A minibinder for the protein component of ribonuclease P

The surface that this binder covered in the models consisted of a helix, several strands and their neighboring loops on the ribonuclease P protein component from Chitinophagaceae. Aromatic and aliphatic side chains lay across the strands, with lysines and arginines around them. The binder, 68 residues long, laid two helices over this patch. No design here was made or assayed, and all structures and outcomes were computed.

Target sequence: MKRFGLPATEKLKSRKAIDALFRGGQRFSVFPVLVWHRWTAGAAEPGLQAGFTCSKKHFKRAHDRNRVKRLLREAYRLQKPELLEAVHGRELHGELFFVFVDKTLPTFAVIHAAVGKSLRHLQKKSHEVAH

Starting binder sequence: QEEGEESEEEREEEELLERLRRALREDYEELLRQAREQGPEAAERLKENMEDVFEDIIEEVRELLEEE

Predicted starting complex, target first:
Amino acid sequence: MKRFGLPATEKLKSRKAIDALFRGGQRFSVFPVLVWHRWTAGAAEPGLQAGFTCSKKHFKRAHDRNRVKRLLREAYRLQKPELLEAVHGRELHGELFFVFVDKTLPTFAVIHAAVGKSLRHLQKKSHEVAH
Amino acid sequence: QEEGEESEEEREEEELLERLRRALREDYEELLRQAREQGPEAAERLKENMEDVFEDIIEEVRELLEEE
């Protein structure tokens, strides 16, 4: 699981990290995806942590929610390597949170494009971090 | 005052969630603009469902903050 894996260490789980993300992080959108992000410079363990969610109200069946989350994770997994290399090279740690905001099940092509554009934006933002 | 440190923690969480609500409403206009670029059906879905989506995001964040 080298380049395209999503190991447990890359999953956003910590309450402390989630609190910091929503208190001090930044956000932007690429419809149908909304993204929060937060950077830490000079990180002892450079890398990325990402979380993924969608509306429970719009996707009442767990099967549908899990499908949307899988599409987001897959799109992220396949496109994250360039950003991950950049954050390692700058000794950054990033916390990311991807939210699907539409009510219909998306195609993978739609999700892949939105996540891809989001990751390119995130790479630009990572280069703006003062150290 | 009927609640001590628990009341302060609850107040701080509510302030965070209120900031998140304001941020999501600011994001709505840009989300709507982008949805229109994809087509009128995407824009209509967003307008129809925006409040539900935002409240679900708020609830998800609250649940995450209350874990541990």
């Amino acid at each position: 699981m080298k380049r395209f894996g999503l190991p447990a260490t890359e999953k956003l789980k910590s309450r402390k990290a989630i609190d910091a993300l929503f208190r001090g992080g930044q956000r932007f959108s690429v419809f149908p995806v909304l993204v929060w992000h937060r950077w830490t410079a000079g990180a002892a363990e450079p890398g990325l942590q990402a979380g993924f969610t969608c509306s429970k109200k719009h996707f009442k069946r767990a099967h549908d929610r899990n499908r949307v989350k899988r599409l987001l994770r897959e799109a992220y997994r396949l496109q994250k390597p360039e950003l991950l290399e950049a954050v390692h090279g700058r000794e950054l740690h990033g916390e990311l949170f991807f939210v699907f905001v539409d009510k219909t099940l998306p195609t993978f092509a739609v999700i892949h494009a939105a996540v891809g554009k989001s990751l390119r934006h995130l790479q630009k933002k990572s280069h703006e971090v003062a150290h | 005052q009927e609640e001590g440190e628990e009341s302060e923690e609850e107040r701080e969480e509510e302030e965070l969630l209120e900031r998140l609500r304001r941020a999501l409403r600011e994001d709505y206009e840009e989300l709507l603009r982008q949805a229109r670029e994809q087509g009128p059906e995407a824009a209509e879905r967003l307008k129809e469902n925006m409040e539900d989506v935002f409240e679900d995001i708020i609830e998800e964040v609250r649940e995450l903050l209350e874990e541990e």

Each variant was compared with the parent sequence, meaning the best design up to that point. All mutations were in the binder.

Variant 1. The grip of p.Glu9Gln/p.Glu30Leu on the target was predicted neither to tighten nor to loosen. Binder Glu9 had formed a salt bridge with target Arg15, which the neutral glutamine only grazed, while position 30 hardly reached target Ser29 as either residue. The bridge seemed to be worth little, and the parent sequence stayed.

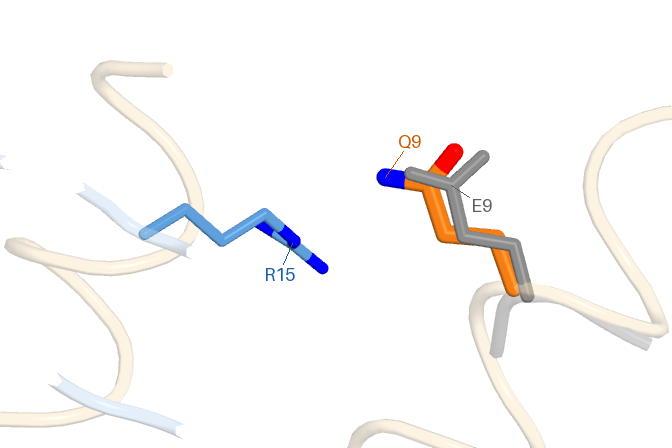
Close-up of p.Glu9Gln by target Arg15, with the old binder laid onto the new pose, the old side chain gray, the new one orange and target residues blue. Only one of the repeated predictions is pictured each time, with dashes for its possible hydrogen bonds; the description keeps to bonds found in a majority of the models.

Variant 2. The pair p.Glu12Arg/p.Glu68Gln was annotated in the prediction as affinity-enhancing. Binder Glu12 had scarcely met target Arg23, whereas Arg12 hydrogen-bonded to it through its own backbone, and Gln68 newly brushed target Arg15. Binder Arg19 also gained a bond to the backbone of target Arg23, and the backbone of binder Ala23 gained one to target Arg27. The first helix may have seated better, though neither mutation could be credited alone. This became the parent sequence.

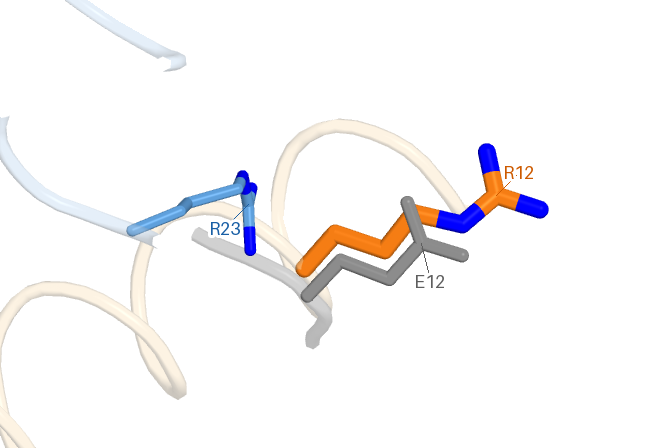
Close-up of p.Glu12Arg with target Arg23.

Variant 3. Upon p.Arg45Ser/p.Leu64Tyr, the complex was predicted to form far less readily, and no reliable pose emerged. Binder Arg45 had paired with target Asp102 and rested against Lys103 and Thr104, while binder Leu64 had lain on target Ile18 and Phe97. Serine lacks arginine's charge and reach, and a rigid tyrosine ring may have crowded the hydrophobic site. Both were discarded.

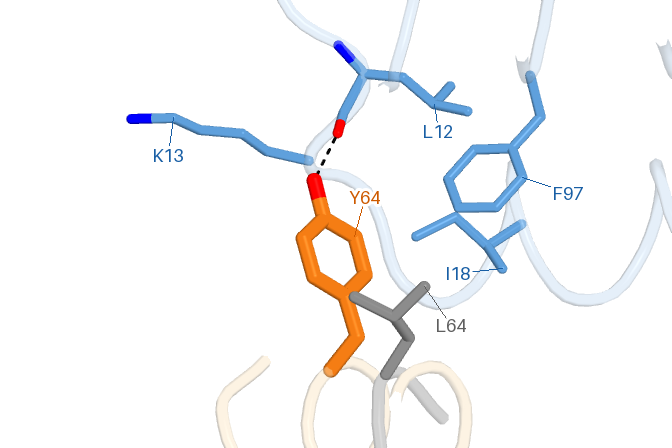
Close-up of p.Leu64Tyr with target Leu12, Lys13, Ile18 and Phe97.

Variant 4. The mutations p.Leu31Lys/p.Asp56Leu were expected to render the binder much less potent at binding than the parent sequence, and were dropped. Binder Leu31 had packed against target Ser29 and Phe31, and binder Asp56 had hydrogen-bonded to target Ser55 and the backbone of Lys56 and Lys57. The variant could not be placed with confidence. Putting a charge in a nonpolar contact, losing those bonds, or both could have been responsible.

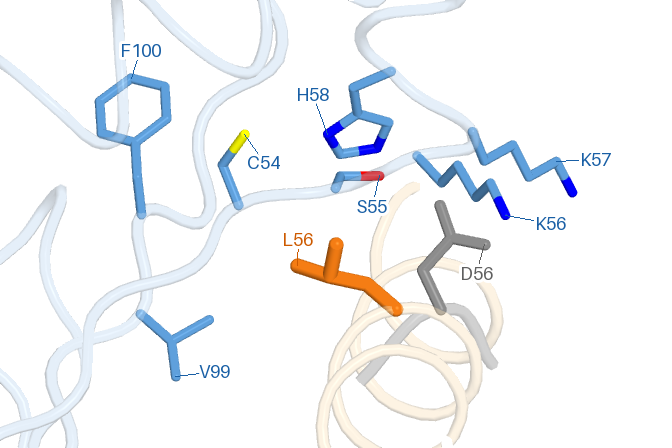
Close-up of p.Asp56Leu with target Cys54 to His58, Val99 and Phe100.

Variant 5. With the parent sequence as the baseline, p.Leu20Lys/p.Arg45Gly sharply lowered predicted affinity and left the binding mode unresolved. Binder Leu20 had lain against target Trp36, a setting likely to disfavor a charged lysine. Glycine could not pair with target Asp102 as binder Arg45 had, and it also tends to destabilize helices. Neither mutation was kept.

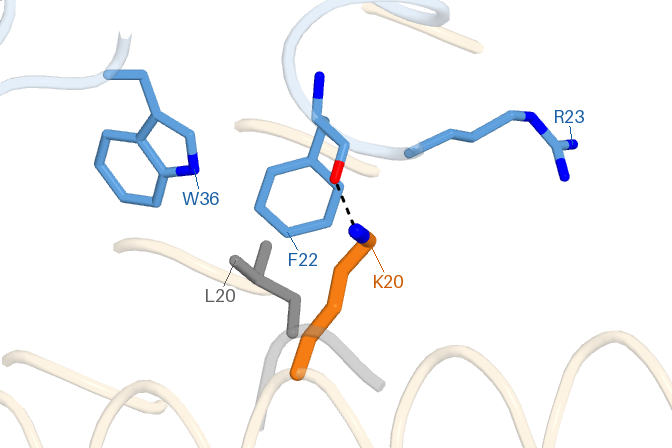
Close-up of p.Leu20Lys with target Phe22, Arg23 and Trp36.

Variant 6. The modelled grip of p.Arg19Ala/p.Glu66Val was about that of the parent sequence, which was retained. Binder Arg19 gave up its hydrogen bond to the backbone of target Arg23, and position 66 lost a faint contact with target Arg15. Neither replacement touched the target steadily, which suggested that both original contacts were dispensable.

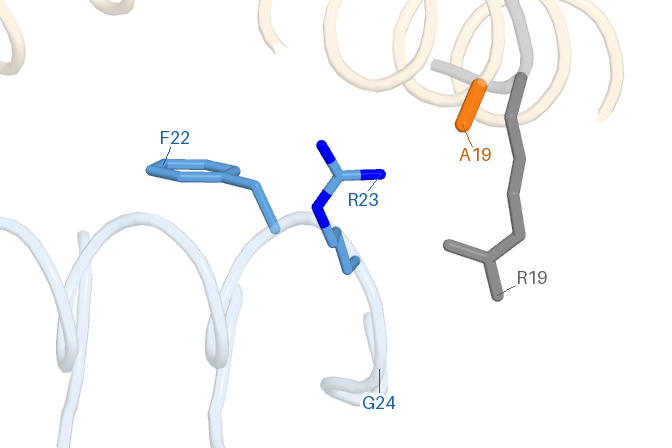
Close-up of p.Arg19Ala with target Phe22, Arg23 and Gly24.

Variant 7. The prediction marked p.Arg19Phe/p.Gln34Val as strongly affinity-lowering, with no trustworthy pose, and it was rejected. Binder Gln34 had hydrogen-bonded to target Ser29 and to the backbone of Ser29 and Phe31, which a valine side chain cannot do. Since binder Arg19 had just proved replaceable, suspicion fell on the loss of Gln34, although a bulky phenylalanine at 19 might have done harm of its own.

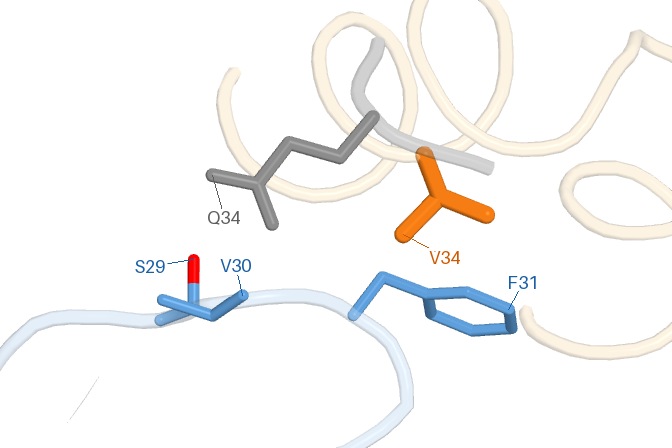
Close-up of p.Gln34Val with target Ser29, Val30 and Phe31, the variant laid onto the earlier design's pose.

Variant 8. Upon p.Ala35Leu/p.Val53Tyr/p.Asp56Trp, the computed complex formed far less readily, and its geometry was uncertain. Binder Ala35 had sat against target Phe31, binder Val53 against target His58 and Val101, and binder Asp56 along the target's Ser55 loop. All three replacements were larger, so at least one may have overfilled its site. The parent sequence stood.

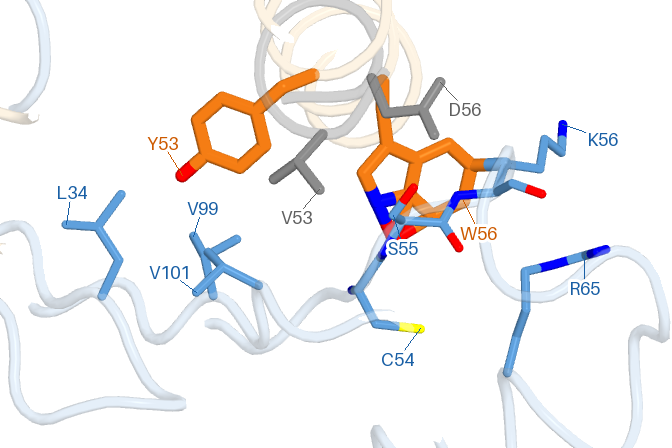
Close-up of p.Asp56Trp/p.Val53Tyr with target residues including Cys54, Ser55, Lys56, Val99 and Val101.

Variant 9. The pair p.Leu20Val/p.Asp56Trp was predicted to leave the binder about as potent at binding as the parent sequence, and was not adopted. Binder Val20 touched target Phe22 as well as Trp36. Binder Trp56 exchanged the aspartate's hydrogen bonds for one to the backbone of target Cys54, and packed against Cys54, Ser55, Lys56 and Val99. Tryptophan could therefore be accommodated here, and was unlikely to explain variant 8 by itself.

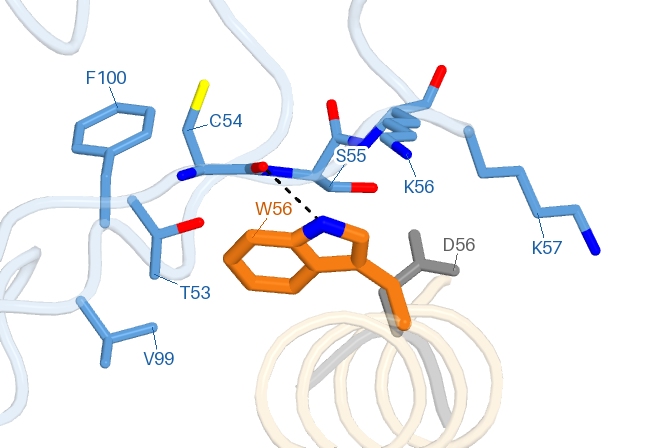
Close-up of p.Asp56Trp with target Thr53 to Lys57, Val99 and Phe100.

Variant 10. Against the parent baseline, p.Glu9Asp/p.Glu60Ala kept predicted affinity roughly level. The shorter binder Asp9 lost the salt bridge to target Arg15, again at no evident cost. Binder Glu60 had only skimmed target Thr53 and Lys56, and alanine settled against Thr53, while binder Leu46 came off target Phe31. These small exchanges were not carried forward.

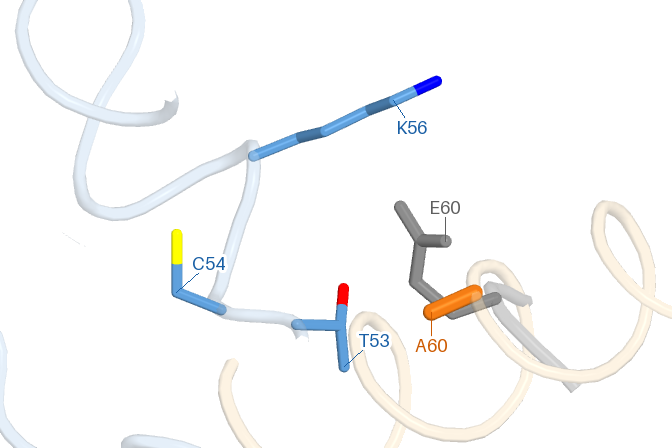
Close-up of p.Glu60Ala with target Thr53, Cys54 and Lys56.

Variant 11. The grip of p.Leu20Val alone was predicted to tighten. Where binder Leu20 had packed only against target Trp36, valine met both Phe22 and Trp36, although the backbone bond from binder Ala23 to target Arg27 disappeared. A compact branched side chain apparently suited these two rings better. The result also implied that p.Asp56Trp had cancelled this benefit in variant 9. The valine entered the parent sequence.

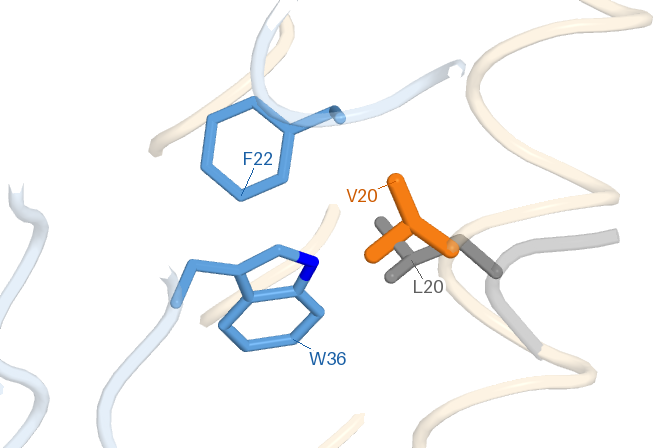
Close-up of p.Leu20Val with target Phe22 and Trp36.

Variant 12. The set p.Glu26Asn/p.Leu31Ile/p.Leu46Arg/p.Leu65Ala was annotated as severely affinity-lowering in the model, which found no dependable pose. Binder Glu26 had formed a salt bridge with target Arg27. Binder Leu31 had packed on target Ser29, Leu46 on target Phe31, and Leu65 on target Arg15, Ile18 and Asp19. With contacts altered all along the interface, no single cause could be identified, and all four were set aside.

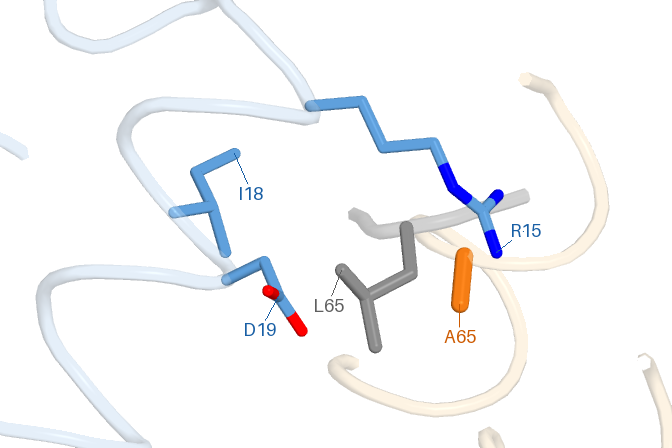
Close-up of p.Leu65Ala with target Arg15, Ile18 and Asp19, the variant laid onto the earlier design's pose.

Variant 13. Upon p.Ala23Gln/p.Leu64Met, the modelled complex formed more readily. Binder Gln23 kept alanine's contact with target Arg27 and added a hydrogen bond to target Trp36, which binder Val20 no longer packed against. Binder Met64 reached target Ile18 as well as Phe97, where leucine in this parent had met only Phe97. Both new side chains were long and flexible, and either may have supplied the gain. Both joined the parent sequence.

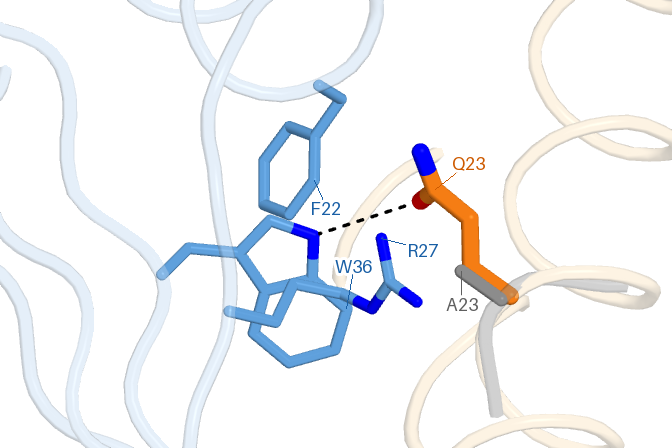
Close-up of p.Ala23Gln with target Phe22, Arg27 and Trp36.

Variant 14. The mutations p.Arg45Met/p.Asp52Gln were expected to make the binder less potent at binding, and the parent sequence was kept. Binder Met45 lost the salt bridge to target Asp102 and the packing on Lys103 and Thr104. Binder Gln52 still touched target Lys57 but no longer paired with its charge. Every variant lacking Arg45 had now fared worse, which pointed to that residue, although it was never mutated alone.

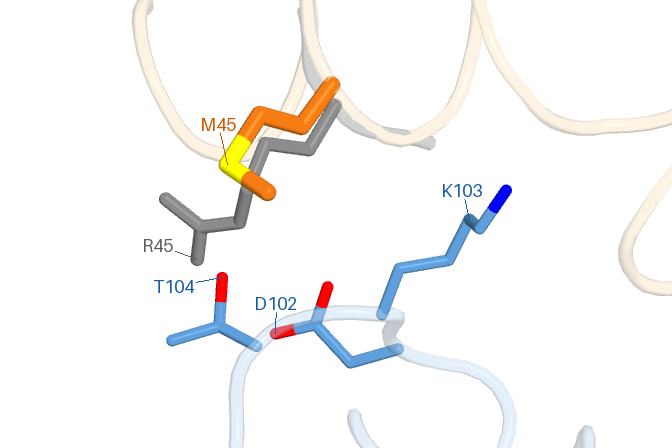
Close-up of p.Arg45Met with target Asp102, Lys103 and Thr104.

Variant 15. Relative to the parent sequence, p.Asp27Ser/p.Met50Ala/p.Val53Met raised predicted affinity. Binder Ser27 replaced a salt bridge to target Arg27 with a hydrogen bond and stayed against target Leu34, while position 50 had no lasting contact before or after. Binder Val53 had by then touched only target Val101, but methionine spread across Ser55, His58, Val101 and Asp102. It plausibly bent into space that the rigid tyrosine of variant 8 could not use, though its share was not isolated. All three were carried forward.

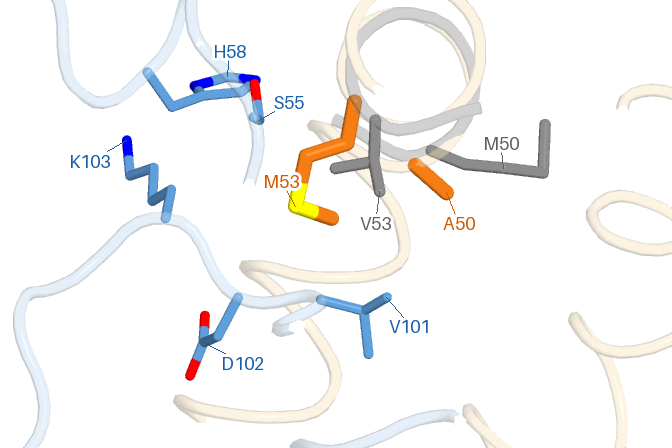
Close-up of p.Val53Met/p.Met50Ala with target Ser55, His58, Val101, Asp102 and Lys103.

Variant 16. The predicted grip of p.Asp52Glu neither tightened nor loosened. The longer binder Glu52 rested against target Lys57 without the aspartate's salt bridge, and binder Asp56 took up a bridge to that lysine instead. One acid seemed able to stand in for another, and the parent sequence was unchanged.

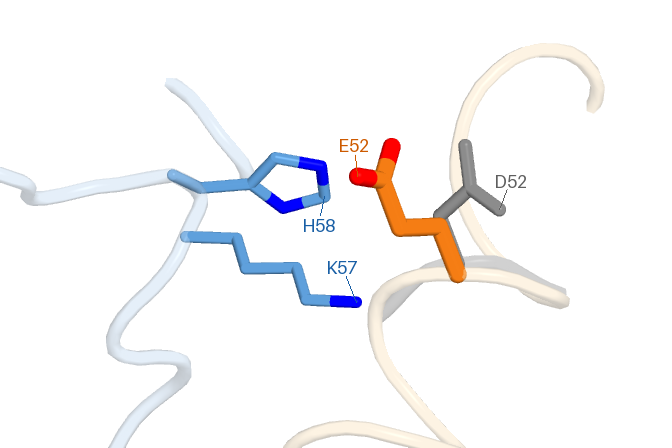
Close-up of p.Asp52Glu with target Lys57 and His58.

Variant 17. The mutation p.Arg36Ala was computed to be affinity-preserving. Binder position 36 made no persistent target contact as either residue. Elsewhere, small shifts included loss of the bridge from binder Asp52 to target Lys57, with no evident penalty. The parent sequence kept its arginine.

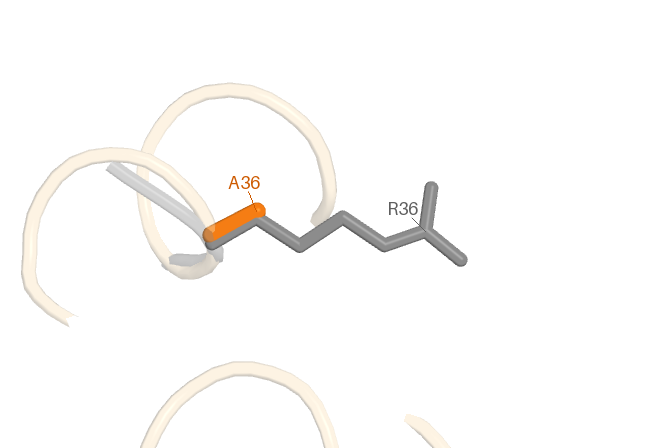
Close-up of p.Arg36Ala, with no target residue near enough to be drawn.

Variant 18. Upon p.Arg19Ile/p.Gln38Val/p.Ile58Val/p.Val61Ile, the complex was predicted to form more readily. Binder Ile19 kept the packing on target Arg23 without placing a like charge beside it. Binder Val38 stayed against target Phe31 but gave up glutamine's hydrogen bond to its backbone. Binder Ile61 met target Phe22 and Phe97 as valine had, and position 58 remained out of contact. Reduced repulsion or fuller packing may have helped, but the contacts did not settle which. All four were adopted.

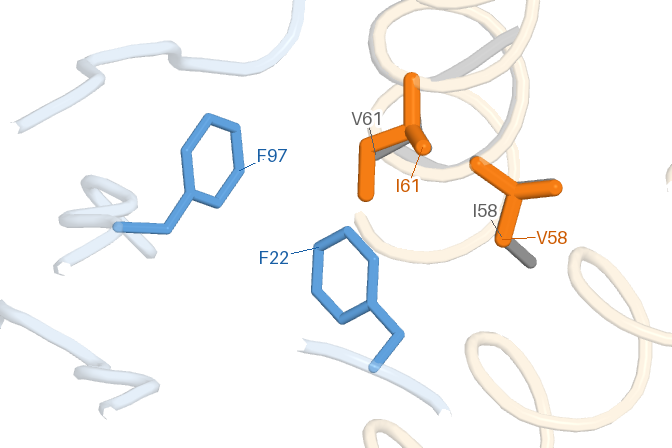
Close-up of p.Val61Ile/p.Ile58Val with target Phe22 and Phe97.

Variant 18 was the best design overall, with a confidently modelled interface and far better predicted binding than the starting binder.

Final binder sequence: QEEGEESEEERREEELLEIVRRQLRESYEELLRQAREVGPEAAERLKENAEDMFEDIVEEIREMLEEQ

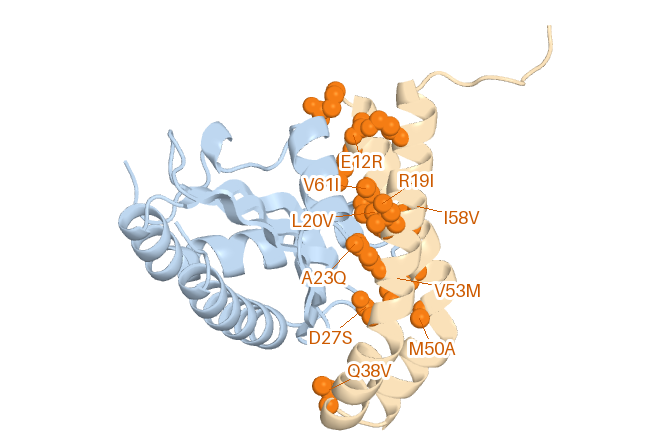
The whole final complex, with the target pale blue, the binder pale orange and side chains that differ from the start as orange spheres.

On this target, the predictions favored nonpolar side chains of well-matched size over the hydrophobic patch. The clearest case was valine at binder position 20, against target Phe22. The best design also placed Ile61 and Met64 on target Phe97, Leu65 on target Ile18, Met53 on target His58 and Val101, and Leu31, Ala35 and Val38 around target Phe31. Most mutations were made in groups, so these preferences were less certain.

Among polar contacts, the predictions favored keeping binder Arg45 opposite target Asp102, Gln34 bonded to the backbone of target Ser29 and Phe31, and Asp56 along the target's Ser55 loop, with Gln23 reaching target Trp36. The salt bridges from binder positions 9, 27 and 52 appeared expendable, as did the arginines at 19 and 36. The changes to avoid, judging from variants that lost a reliable pose, were lysine at binder position 20 or 31, tyrosine at 53 or 64, and removal of the polar side chain at 34 or the charge at 45.